Engineer: The target is a glyoxalase from Pseudomonadota: MFFDHIGLFVADLTAGRQQLSALLPIHKFSGPVDDPGLKVRIQFATDSSGIRYELVAPFGDGNPVSAVLAAGKNILNHVAYRTTDLDVEIERLRNEGAIPLGPPAPAVAFKGARVIFLLTPLGFIIELIETTGGTD

The starting antibody Fv is: VH: QVQLVQSGAEVKKPGSSVKVSCKASGYTFRNSYMHWVRQAPGQGLEWMGEIDVRYDEADYNQRFKGRVTITADESTSTAYMELSSLRSEDTAVYYCARGSDINPGVFIIWGQGTLVTVSS VL: DIVMTQTPLSLSVTPGQPASISCRSSQSLQNGHGHTFLHWYLQKPGQSPQLLIYEASKRASGVPDRFSGSGSGTDFTLKISRVEAEDVGVYYCMQYLDIPETFGQGTKLEIK

Predicted starting complex, target first:
Amino acid sequence: MFFDHIGLFVADLTAGRQQLSALLPIHKFSGPVDDPGLKVRIQFATDSSGIRYELVAPFGDGNPVSAVLAAGKNILNHVAYRTTDLDVEIERLRNEGAIPLGPPAPAVAFKGARVIFLLTPLGFIIELIETTGGTD
Amino acid sequence: QVQLVQSGAEVKKPGSSVKVSCKASGYTFRNSYMHWVRQAPGQGLEWMGEIDVRYDEADYNQRFKGRVTITADESTSTAYMELSSLRSEDTAVYYCARGSDINPGVFIIWGQGTLVTVSS
Amino acid sequence: DIVMTQTPLSLSVTPGQPASISCRSSQSLQNGHGHTFLHWYLQKPGQSPQLLIYEASKRASGVPDRFSGSGSGTDFTLKISRVEAEDVGVYYCMQYLDIPETFGQGTKLEIK
């Protein structure tokens, strides 16, 4: 597994990046991405230490973000890792007690690569991102 | 010594495509951004796009969306910029430029430039 | 897109005299931690551009101390305390806060 990002849920990308930049030493923003399949808008931010954050905003009805924001819970939502064998890592994490929050689905932010979210026994979420060309 | 060495000049017909290479040496290619910037004759600099080599993720200037593709090959430490559906207005010098993973917008090192001439 | 506007577009300076180039952005290039998403580049005649000033005020390695950058928010300035013959070329400011990254139009510096 290889680290990709820390996921942050926000109501809006513009306001979210403004707030994140006020709080942390952000040096780089990616272009924003709309994902109608996952019902999110995404933008990456990288801080001066090289830590990568994913801002995730609602995009349409039934999105995974709005309910979390309304609950007033921790908007630091997930940690994401890349893997060369998604099905093996899913099974390994299930054997450690993680619970898939849905089936693997393609993500626009990762060129259509399959992603999956799992709730861990520690109560936080892991995202796995499939790397399809990877010898890395 | 850190270097970016680009492929040679090209003459192309309208409607064709061009792929410019940029070979990096003297640093860890994976831990960097590669940017592409062009300059039409007598004109200023125009940013075309970038690739984050570590994550294999590219972002593009919207005015080139659908015509530009930026890729990287870690095994050869080489970045590529491909521009399709060429027009006479695409006649320019094309530069690659390295940004770091800490300061990705800082273009520390530039390639020598590649002249692409599009003539009918 | 963030629009970068340079003034003047052309500058003719007697050697040994100061020069000043202004750059204005259509929106603030600063965050709450004092990071400024602005760089200055110099393109000498017949050469590739080279980094001159990064993060508005920091000199790149090998850049003489007669070059300085300043400014905040939307207004930035590059100063040369004493112009030398080797300083001729076109100076560009650039923002990297938003995609697309954008350059100013350039300021051509010439020696009288």

Analyst: Every structure and binding verdict here comes from computation, not experiment.

Engineer: Numbering each chain sequentially, is VH R54I/Y55V with VL H33M a gain, a loss or neutral for binding?

Analyst: A large predicted loss. In the starting design, our reference, VH Y55 rests against target F2, D4, R52 and R82, and VL H33 against target L24 and P25. Valine may be too small to replace the ring, but the mutant cannot be placed reliably.

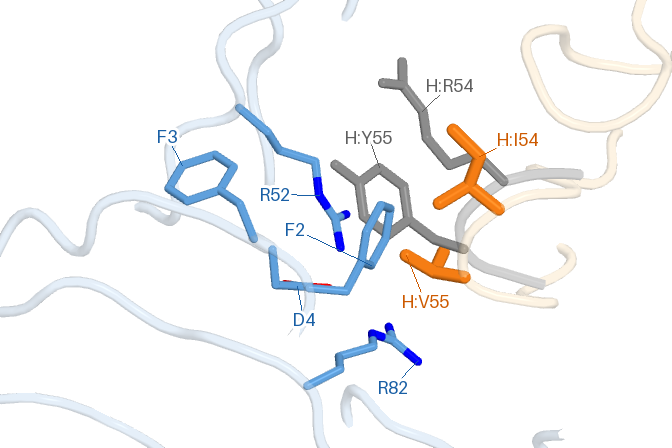
VH R54I/Y55V overlaid on the reference pose, with old side chains gray, new ones orange, and target F2, D4, R52 and R82 blue. Throughout, dashed lines are the polar contacts of just the one model drawn; the discussion ignores those that don't recur across predictions.

Engineer: True or false: VH R30N/Y55N/D56Q binds about as well as the reference.

Analyst: False; predicted binding is far worse. The substitutions remove the tyrosine ring and the charges that pair VH R30 with target D136 and VH D56 with target K111. No trustworthy pose emerges, and their effects cannot be separated.

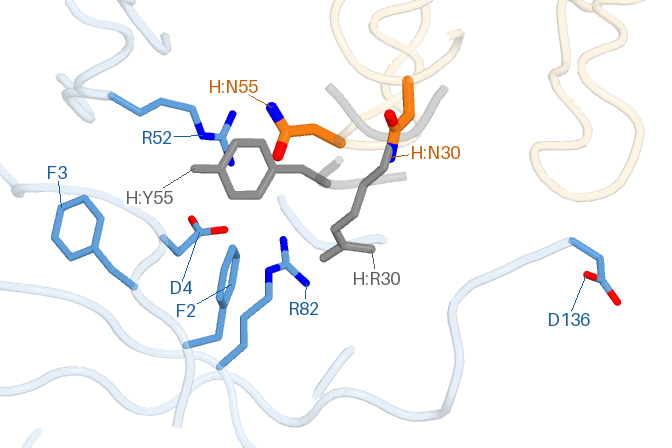
VH R30N/Y55N near target F2, D4, R52, R82 and D136.

Engineer: Is VH E50D with VL F37Y better, worse or the same?

Analyst: Far worse in the prediction, with no dependable placement. In the reference, VH E50 forms a salt bridge with target K28, and VL F37 lies against target H27. Both substitutions look conservative, but aspartate may fall short, or the added hydroxyl may not fit.

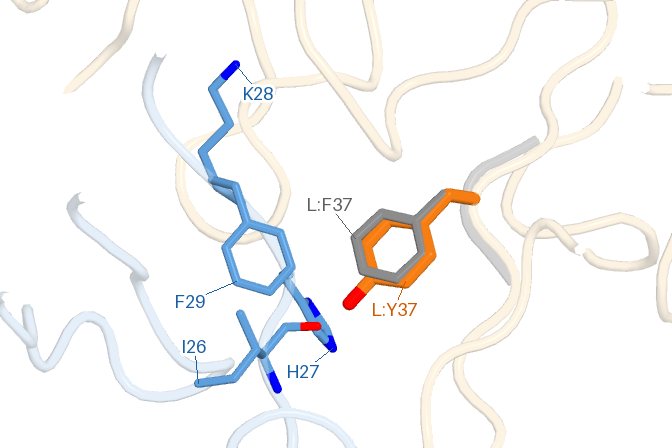
VL F37Y overlaid on the reference pose, near target H27, K28 and F29.

Engineer: Label VH D101R with VL H33Y/H35I: gain, loss or neutral?

Analyst: Neutral, as modelled, so the reference stays. VL Y33 adds a backbone hydrogen bond with target S21, and VL I35 reaches target P25. However, VL N31 loses its hydrogen bond to target I26, so the changes may cancel.

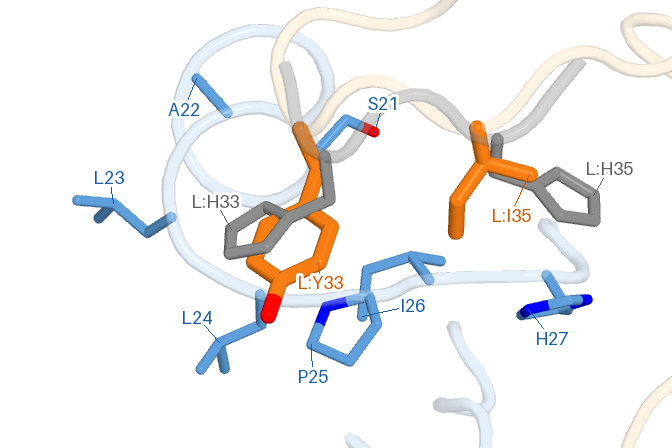
VL H33Y/H35I beside target S21 through H27.

Engineer: Claim: VH D101R/N103G with VL N31Q roughly matches the reference. True?

Analyst: False; it is predicted to bind better and becomes the reference. VH R101's backbone hydrogen-bonds to target H27, replacing bonds from VH I102 and N103. VH G103 bonds backbone to backbone with target S48, perhaps helped by glycine's flexibility. VL Q31 trades target S21 and I26 for Q18. No substitution can be credited alone.

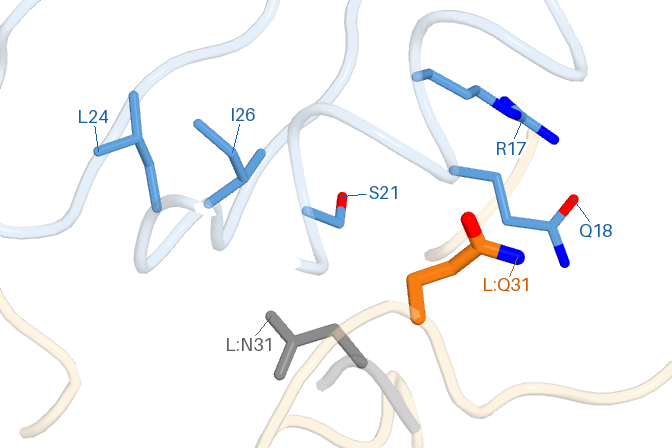
VL N31Q among target R17, Q18, S21 and I26.

Engineer: How does VH P104E with VL Q31L compare?

Analyst: Better, by prediction, and both carry forward. Where glutamine met only target Q18, VL L31 nestles against target R17, Q18, S21 and F29. Leucine plausibly suits the aromatic ring and the carbon portions of those polar side chains. VH position 104 only grazes the target before and after, though it may contribute.

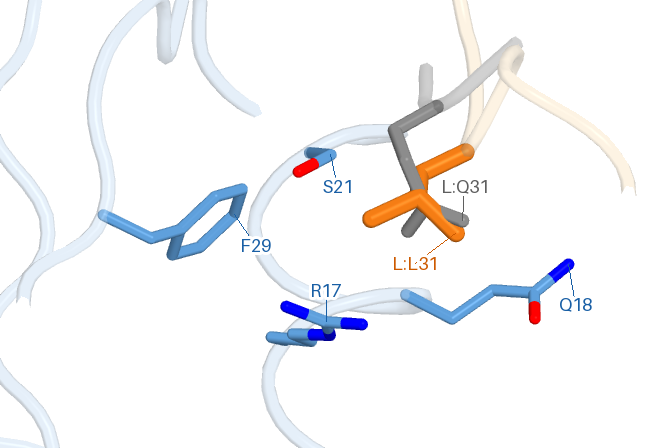
VL Q31L among target R17, Q18, S21 and F29.

Engineer: Gain, loss or neutral for VH R101P/G105T?

Analyst: A predicted loss. In this reference, VH R101 sits near the likewise positive target R52, yet proline offers no lasting contact in exchange, and VH T105 merely brushes target K28. Both substitutions restrict the backbone, which may distort CDR-H3.

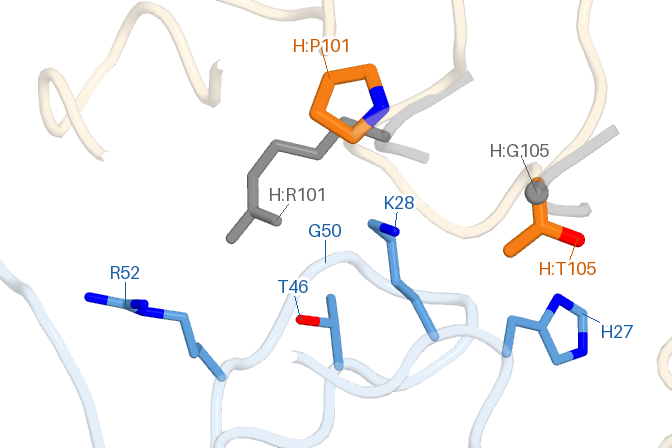
VH R101P/G105T near target H27, K28, G50 and R52.

Engineer: VH Y33F with VL H33N binds about like the reference: true or false?

Analyst: False; computed binding improves, making this the reference. VH F33 keeps the ring against target K28. VL H33 had drifted out of contact, whereas the smaller N33 meets target A22 and hydrogen-bonds to its backbone. VL G32 also gains a backbone bond to target Q18. A closer fit along this helix may explain the gain.

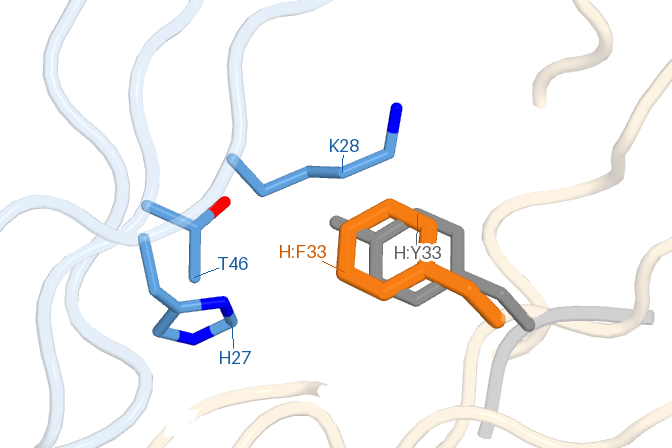
VH Y33F beside target H27, K28 and T46.

Engineer: Is VH E50Q with VL G32L better, worse or the same?

Analyst: Worse, as predicted. VH Q50 reduces the salt bridge with target K28 to a hydrogen bond. VL L32 keeps its backbone bond and adds packing against target Q18 and A22, so the lost charge seems the likelier cause.

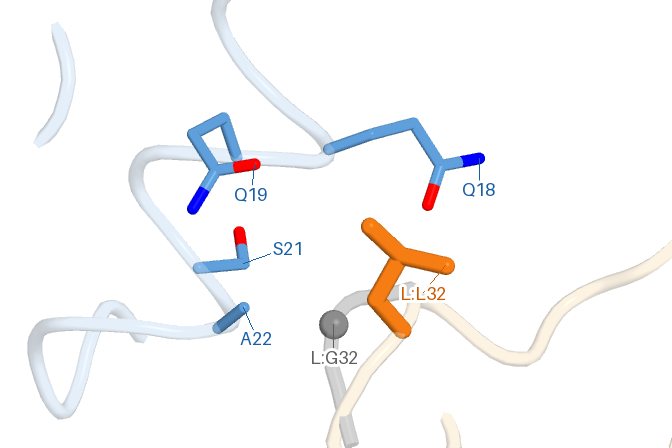
VL G32L beside target Q18, Q19, S21 and A22.

Engineer: Which binding label fits VH R101Y/E104Y?

Analyst: A large computed loss. VH R101 hydrogen-bonds to target H27 and the backbone of G50, while both tyrosines only skim the surface. Bonds from VH G103, VL G32 and VL L97 also vanish, suggesting that the rings unsettle the wider interface.

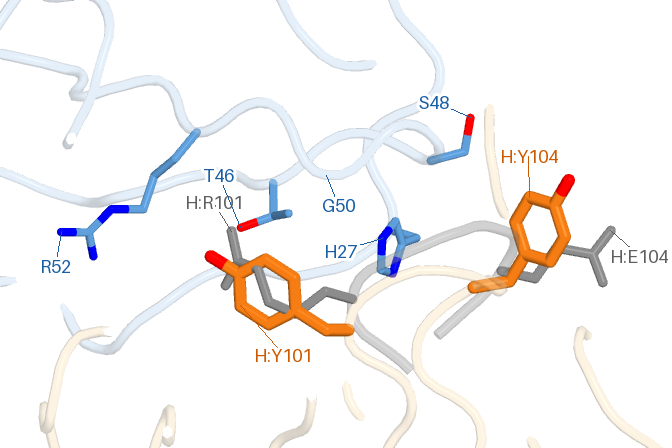
VH R101Y/E104Y near target H27, T46, S48 and G50.

Engineer: True or false: VH R101L with VL L31V leaves binding about equal.

Analyst: False; it is expected to bind far worse. VH L101 keeps the backbone bond to target H27, but its side chain cannot hydrogen-bond to target G50. The shorter VL V31 loses target R17 and F29. Either change could be responsible.

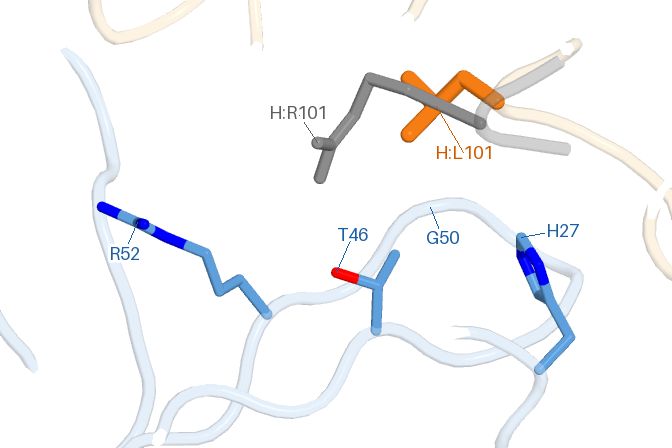
VH R101L near target H27, T46, G50 and R52.

Engineer: Does VH Y55E with VL Q30L fare better, worse or the same?

Analyst: Worse, in the model. VH E55 gains salt bridges with target R52 and R82, but loses target F2 and puts negative charge beside target D4. This mixed patch seems to prefer a neutral ring. VL position 30 hardly contacts the target either way.

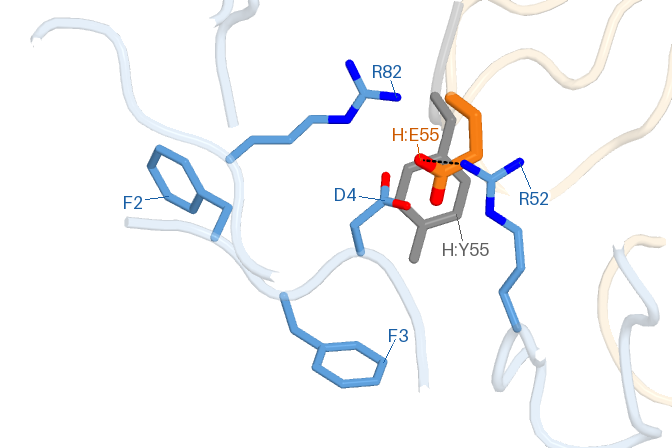
VH Y55E among target F2, D4, R52 and R82.

Engineer: Is VH F33E with VL F37Q a gain, a loss or neutral?

Analyst: A large predicted loss, with no credible pose. The reference sets VH F33 against target K28, and VL F37 against target H27 and F29. Polar replacements probably sacrifice that packing, even though glutamate could in principle pair with lysine.

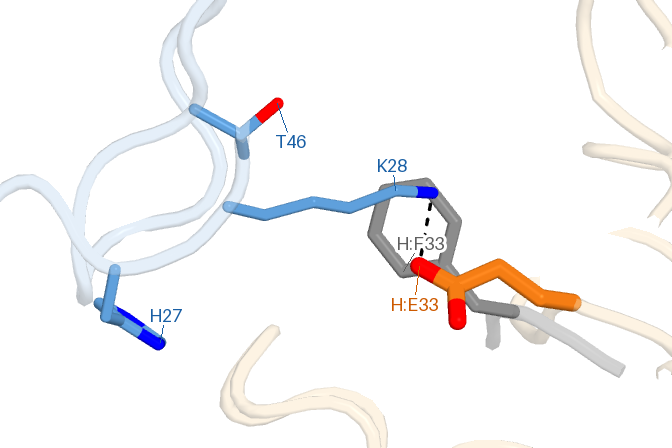
VH F33E beside target H27, K28 and T46.

Engineer: Claim: VH R30S/Y55L/D56H and the reference bind about equally.

Analyst: False; modelled binding is worse. VH L55 still meets target F2 and R52 but loses the hydrogen bonds to target D4 and R82. VH H56 drops the backbone bond to target K111, while VH S30 gives up only marginal contacts. The missing bonds may explain the decline.

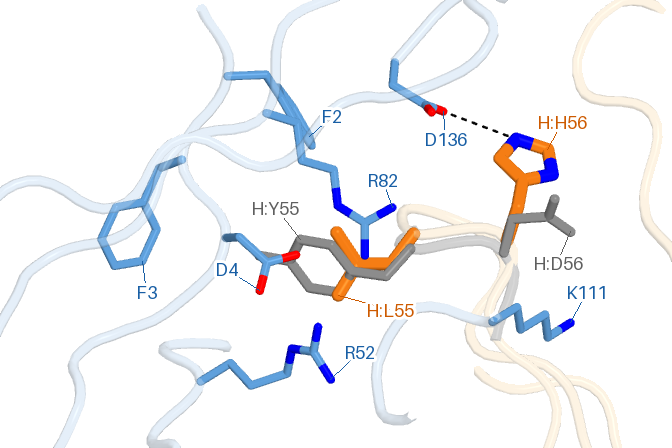
VH Y55L/D56H near target F2, D4, R52, R82, K111 and D136.

Engineer: Which design is best overall?

Analyst: The one carrying VH Y33F/D101R/N103G/P104E and VL N31L/H33N. It has a confidently modelled interface and is predicted to bind far better than the start: VH: QVQLVQSGAEVKKPGSSVKVSCKASGYTFRNSFMHWVRQAPGQGLEWMGEIDVRYDEADYNQRFKGRVTITADESTSTAYMELSSLRSEDTAVYYCARGSRIGEGVFIIWGQGTLVTVSS VL: DIVMTQTPLSLSVTPGQPASISCRSSQSLQLGNGHTFLHWYLQKPGQSPQLLIYEASKRASGVPDRFSGSGSGTDFTLKISRVEAEDVGVYYCMQYLDIPETFGQGTKLEIK

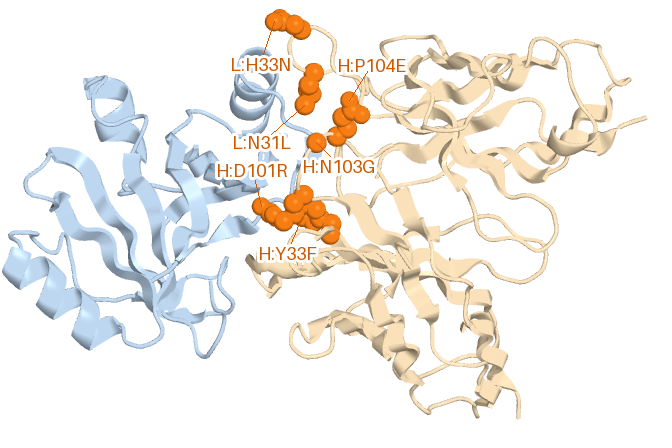
The final complex, with the target pale blue, the binder pale orange and side chains that differ from the start as orange spheres.

Engineer: What does this target want from a binder?

Analyst: Since substitutions come in groups, individual preferences are inferred. The predictions favor aromatic rings at VH 33 and VL 37 against the target's H27 to F29 strand, and tyrosine at VH 55 across target F2, D4, R52 and R82. Acidic partners meet the target's positive charges: VH E50 and VL E101 for K28, VH E57 for R52 and R82, and VL D98 for R17. Of these, only VH E50 is varied.

Along the target's R17 to A22 helix, they favor leucine at VL 31 for packing and asparagine at VL 33 for hydrogen bonding. In CDR-H3, they favor VH R101 and G103, which bond to the target's backbone.

They argue against shortening or neutralizing VH E50, removing those aromatic rings, trimming VL L31, or replacing VH R101 with proline, tyrosine or leucine. Added contacts, even salt bridges, need not improve predicted binding when existing packing and hydrogen bonds are lost.